The surface this minibinder covered on nucleoside 2-deoxyribosyltransferase lay near the enzyme's C-terminus, taking in the end of one helix, a short strand, the last helix and the tail beyond it.

Target sequence: MRIYLCGPINGCTDEECKDWRLHIKQQMGADLCIDPMRRDYRGREDQCVEEIVELDKIDVLQSTLVLVNYDRPSVGTSMEVLFAWMHHKPIVVVCKPGTVISPWLRYHSNYIVNSFEDAIAIIGVYARGEV

Starting binder, 94 residues: PSLAQFVRNAFRLARESKREVRRTVRDADVRQALESMLSEMVVVAARYAESGDKAQYLADIESYRQSTLGDDSASPELRAGMLAIAEDFEALLN

Predicted complex (target, then binder):
């Protein structure tokens, strides 16, 4: 089990992009997570375009499941979802109740839930090899 | 069925039901609501597979059934679809 922690980073505060990733690592085990925030490019994205894109794609490819925090629209997040889907990764999306989610995201997501606790329950099934 | 077989059946049922909803339900709001319920049922099933608490599983399904029956704004198609999903997930215990 290797969980890619997918979600907005650029323009986010530490609370917005780090806290939920830390919570998942605490609940599931940091060694089961692939956290792209271990490479924090905020403030220098324009100098690191190729590095960001290629390393995040490798992280997705090395994962067995993609967990998406969809707390706001993000081009990068949406593109990573499509990339993961094309590579047959299970995709679990977390969003607040009432969030407008495009047909593209709904189509490419296996499950859309309203809390990280709900997502962790689903991930637990995958982690035990039950699906 | 064992808990392992139960959860495999639950995830397969959700997947197959989502495909059927997308193919047959023409009302977009009904379609989205039924897909949302299917995700919620997968969570309920995943919790049962971890805990083994059958009484809680049945209580959660009954809660969705009662919420559906109490929703006066739901169209007949939405209500029937939601009740059918609840019945299908309850039947996984057999």
């Amino acid at each position: 089990m290797r969980i890619y922690l997918c979600g907005p980073i650029n323009g986010c505060t530490d609370e917005e992009c780090k806290d939920w990733r830390l919570h998942i690592k605490q609940q599931m085990g940091a060694d089961l997570c692939i956290d792209p925030m271990r490479r924090d490019y905020r403030g220098r994205e324009d100098q690191c375009v190729e590095e960001i894109v290629e390393l995040d794609k490798i992280d997705v490819l090395q994962s067995t499941l993609v967990l998406v925090n969809y707390d706001r629209p993000s081009v990068g997040t949406s593109m990573e979802v499509l990339f993961a889907w094309m590579h047959h990764k299970p995709i679990v999306v977390v969003c607040k109740p009432g969030t407008v989610i495009s047909p593209w995201l709904r189509y490419h997501s296996n499950y859309i839930v309203n809390s990280f606790e709900d997502a962790i329950a689903i991930i637990g099934v995958y982690a035990r090899g039950e699906v | 069925p064992s808990l392992a077989q139960f959860v495999r059946n639950a995830f397969r049922l959700a997947r197959e039901s989502k495909r059927e909803v997308r193919r047959t339900v023409r009302d977009a709001d009904v379609r989205q609501a039924l897909e949302s319920m299917l995700s919620e049922m997968v969570v309920v099933a995943a919790r049962y597979a971890e805990s083994g608490d059958k009484a809680q599983y049945l209580a959660d399904i009954e809660s969705y059934r009662q919420s559906t029956l109490g929703d006066d704004s739901a169209s007949p198609e939405l209500r029937a679809g939601m009740l059918a999903i609840a019945e299908d997930f309850e039947a996984l215990l057999n």

All complex structures and effects on binding described here were computed, not measured. Each candidate was built on the best design so far, the working design, and compared with it. Mutations always refer to the binder.

The first candidate, Q32I in helix 2, was predicted to bind more tightly. Both glutamine and isoleucine rested against target R106, so the partner stayed the same, but a nonpolar side chain may have better suited the arginine's hydrocarbon stem. Q32I was carried forward.

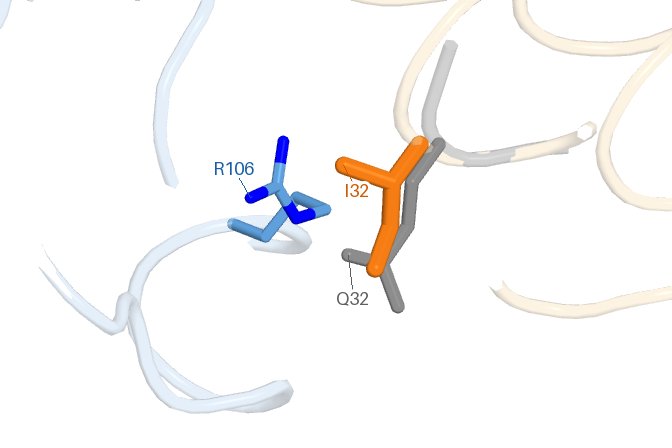
Q32I beside target R106, with the old side chain in gray, the new one in orange and the target in blue. These views use one predicted model apiece and draw its polar contacts as dashes; the text goes by what most predictions agree on, which may be fewer bonds.

Combining R8K, R22K, V43I and A49M gave a large predicted loss. Binder R22 had hydrogen-bonded to the backbone of target R106, and V43 had sat against target D118 and I122, while the other two made only marginal contact. The mutant could not be placed reliably on the target. Lysine's shorter reach or isoleucine's extra bulk might have contributed, but neither was tested alone.

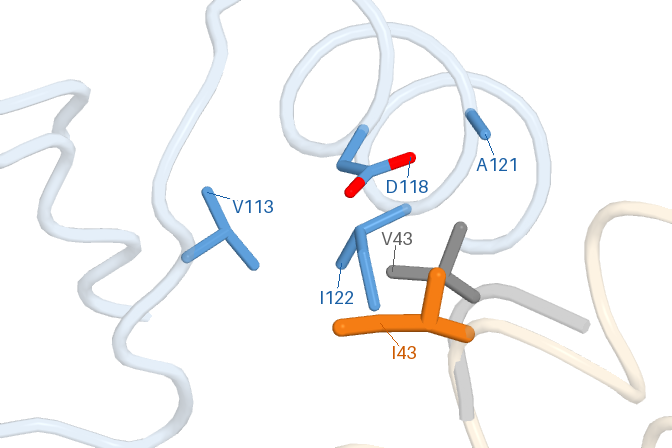
V43I with target V113, D118, A121 and I122.

V7L, in helix 1, was expected to reduce affinity sharply. The valine had nestled against target V125 and E130, and with leucine no dependable complex emerged. Since both are hydrophobic, the likely problem was size or shape.

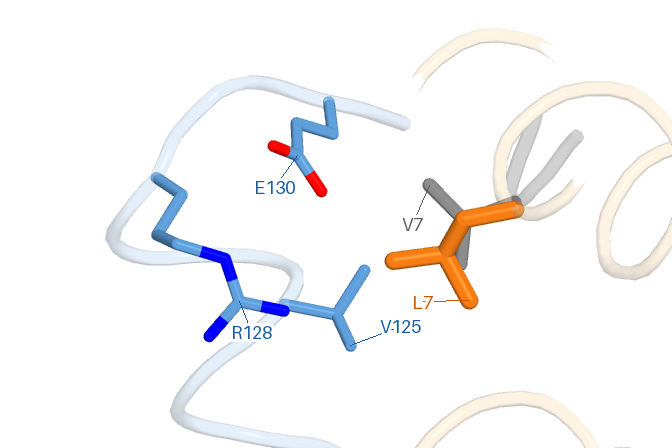
V7L with target V125, R128 and E130.

The set R8E, R22N, S39Q and A49L was strongly disfavored by the calculation. Binder R22 and S39 had hydrogen-bonded to the target backbone at R106 and I112, respectively, and such bonds depend on side-chain length. R8E also put a negative charge near target E130. These remained possible causes only, as the new binding arrangement was uncertain.

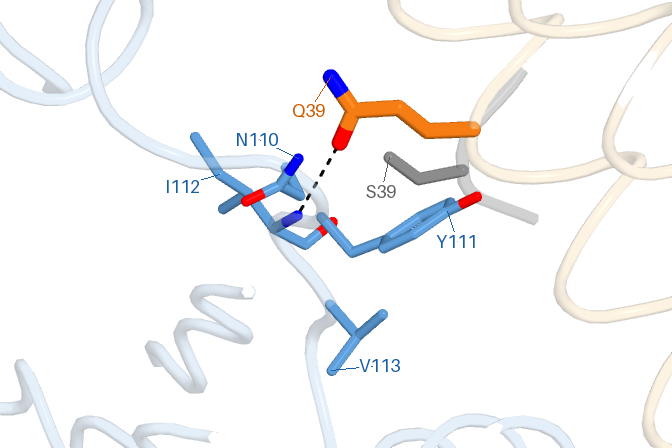
S39Q with target N110, Y111, I112 and V113.

A candidate carrying A4Y, R15I, R47H and E50D was predicted to bind far more weakly. Of the original residues, R47 had the clearest role, a salt bridge to target D118. Binder A4 and E50 only grazed the target, and R15 had no consistent partner. Histidine, shorter and mostly neutral, would probably replace that bridge poorly, though there was no trustworthy model of the mutant complex to check.

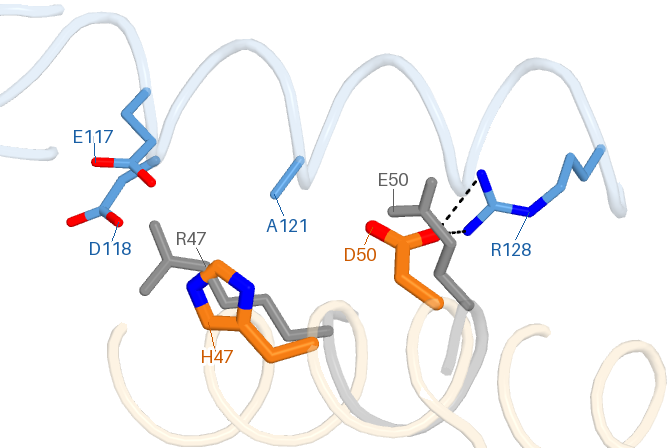
R47H and E50D with target E117, D118, A121 and R128.

V42S, in helix 2, produced a large predicted loss on its own. Valine had touched both Y111 and I122 of the target, whereas serine reached only Y111. Binder K18 also lost its hydrogen bond to the backbone of target S109, and a new salt bridge from binder E50 to target R128 did not compensate. A small polar group apparently covered this hydrophobic patch poorly.

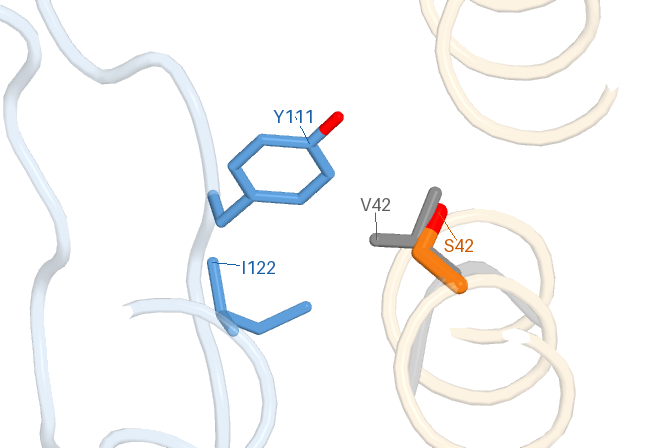
V42S with target Y111 and I122.

The calculation also heavily disfavored F11Y. This helix 1 phenylalanine had occupied a hydrophobic pocket formed by target Y111, I122, V125, Y126 and V131. Adding just a hydroxyl left the binder without a well-defined placement, suggesting that the pocket lacked either room or a hydrogen-bond partner for it.

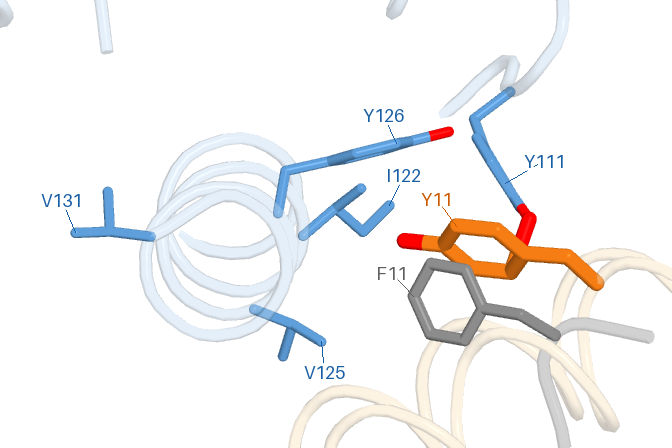
F11Y with target Y111, I122, V125, Y126 and V131.

Pairing F11L with E50H was expected to reduce affinity greatly. The modelled complex was again unreliable. Binder E50 had only brushed target R128, so suspicion fell on leucine, which may not fill the pocket as a flat aromatic ring does, although the two mutations were not separated.

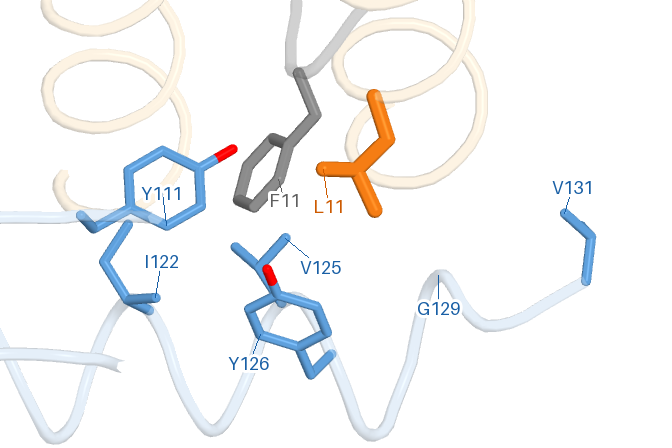
F11L with target Y111, I122, V125, Y126, G129 and V131.

With V42L, the binder was predicted to bind much more weakly. Leucine preserved the nonpolar character of the valine that had lain against target Y111 and I122, yet it yielded no convincing complex. Together with the serine result, this suggested that the site needed a particular shape as well as hydrophobicity.

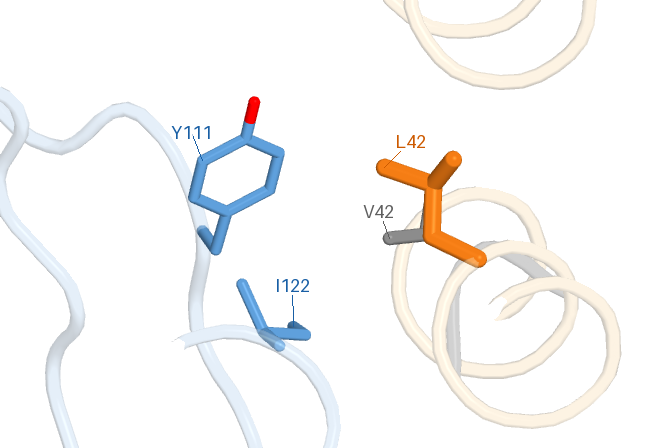
V42L with target Y111 and I122.

V7A together with S39D brought a large predicted gain. Alanine kept the contact with target E130 but drew back from V125. Aspartate retained serine's hydrogen bond to the backbone of target I112 and added close contact with Y111 and I112. A carboxylate can accept a hydrogen bond from an exposed backbone NH, which may explain its fit along this strand. The gain came even though binder K18 and R22 lost their bonds to the target backbone, and it could not be assigned to either mutation alone. Both entered the working design.

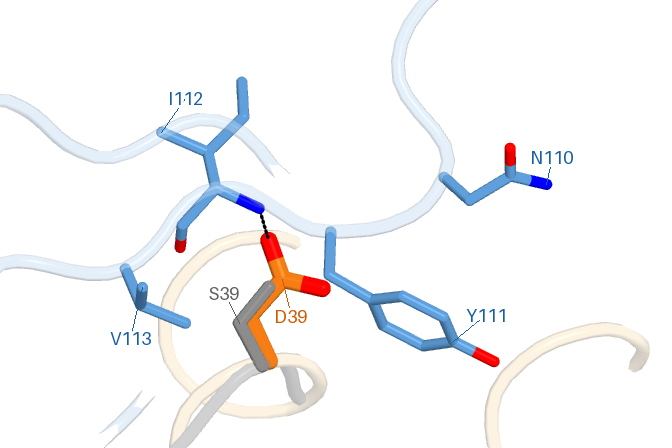
S39D with target N110, Y111, I112 and V113.

The combination of A14H, S36D, E40K and A49S was expected to enhance affinity. Histidine reached target Y111, where alanine had made no lasting contact. Aspartate turned a glancing approach to target R106 into a salt bridge, and the new serine hydroxyl hydrogen-bonded to target R128, which alanine had only skimmed. Position 40 had no regular partner before or after.

Elsewhere, binder R8 gained a main-chain hydrogen bond with the backbone of target E130, and binder R22 bonded to the backbone of target R106 and Y107. Extra contacts around the hydrophobic center plausibly added up, and all four mutations were kept.

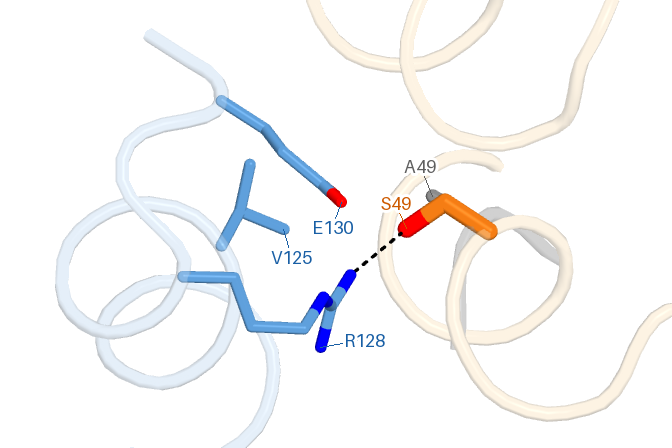
A49S with target V125, R128 and E130.

A4P, R8K, D36S and R47K together left predicted binding essentially unchanged. Binder positions 4 and 8 kept their contacts with target E130, and K47 preserved the salt bridge to target D118 while also touching A121. The bridge to target R106 disappeared, as did the packing of binder D39 and V42 against target I112 and I122, respectively. Those losses were evidently either cheap or offset, and the working design stayed as it was.

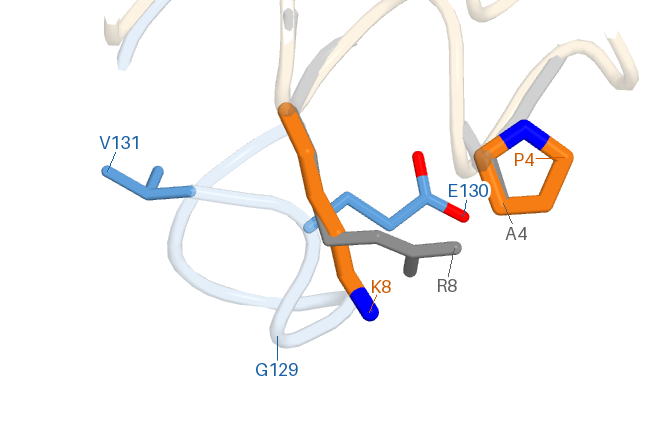
R8K and A4P with target G129, E130 and V131.

I32K was about neutral in the calculation. Lysine lay against target R106 as isoleucine had, perhaps using its methylene chain while keeping the two positive charges apart. Binder R8 lost its contacts with target E130 at no evident net cost. The working design retained isoleucine.

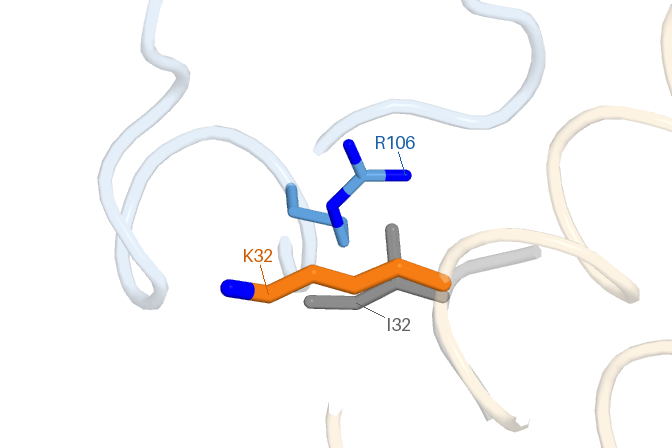
I32K with target R106.

For A46M, in helix 2, the result was a large predicted loss. Alanine had fitted against target A121, but methionine met V125 instead, and binder V42 lost contact with target I122. The longer side chain probably disturbed the close approach of the two helices, and a new salt bridge between binder E50 and target R128 did not rescue it.

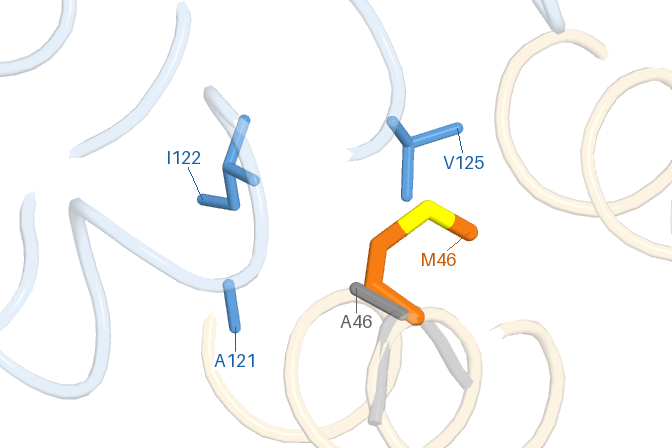
A46M with target A121, I122 and V125.

The candidate with A7E, R8A, K18R and I32L was predicted to bind more weakly. Glutamate gained packing against target V125 and a salt bridge to R128, arginine bonded to the target backbone at S109 as well as N110, and leucine stayed against target R106. However, position 8 lost its backbone hydrogen bond and most of its contact with target E130, and binder F11 and V42 both lost touch with target I122. The lost packing may have outweighed the new polar contacts.

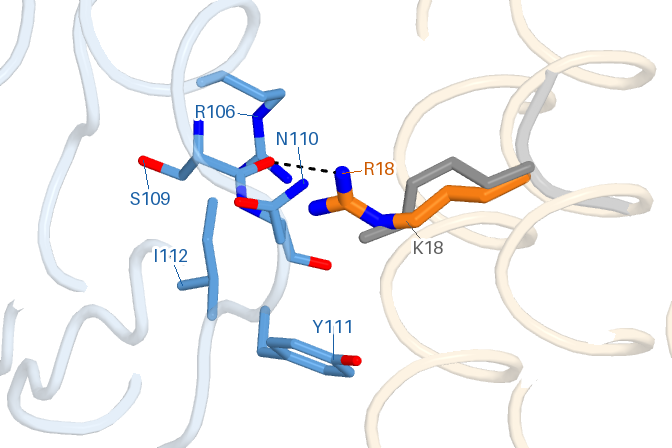
K18R with target R106, S109, N110, Y111 and I112.

H14R with A46F was strongly disfavored by the calculation. The histidine had leaned on target Y111 and the alanine on target A121, and the mutant could not be positioned with any certainty. Crowding at position 46 would agree with the methionine result, though H14R may also have contributed.

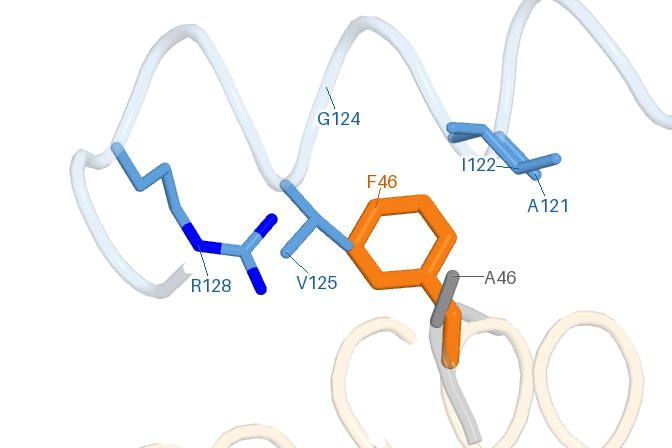
A46F with target A121, I122, G124, V125 and R128.

The best design overall carried V7A, A14H, Q32I, S36D, S39D, E40K and A49S. It was predicted to bind far more tightly than the starting binder, with a confidently modelled interface.

Final sequence: PSLAQFARNAFRLHRESKREVRRTVRDADVRIALEDMLDKMVVVAARYSESGDKAQYLADIESYRQSTLGDDSASPELRAGMLAIAEDFEALLN

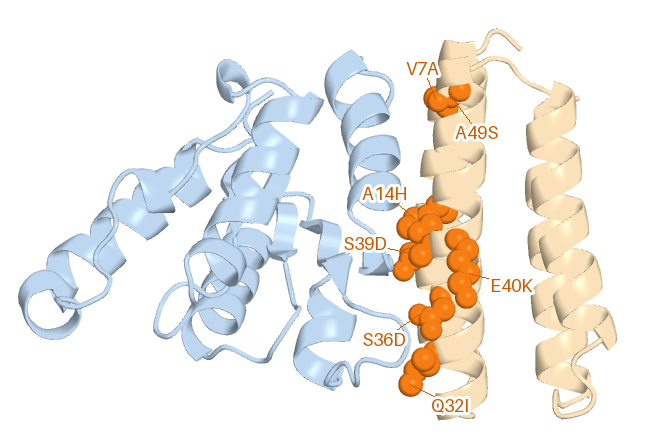
The whole final complex, with the target in pale blue, the binder in pale orange and side chains that differ from the start as orange spheres.

Taken together, the predictions favored a closely fitted hydrophobic center on the binder: phenylalanine at 11 in the pocket around target Y111, I122 and Y126, valine at 42 spanning target Y111 and I122, and a small alanine at 46 opposite target A121. Alanine at 7 and aspartate at 39, the latter bonded to the target strand's backbone, were favored as a pair. At 32, a side chain offering hydrocarbon surface to target R106 appeared useful, with isoleucine and lysine performing similarly.

Around that center, the favored design placed H14 against target Y111, directed K18 and R22 to the target backbone, and matched D36, R47 and S49 with target R106, D118 and R128, respectively. Evidence for these came only from grouped mutations, and positions 36 and 47 showed some tolerance. The calculations argued against a hydroxyl on the ring at 11, serine or leucine at 42, leucine at 7, bulk at 46, and new salt bridges that came with lost packing against target I122.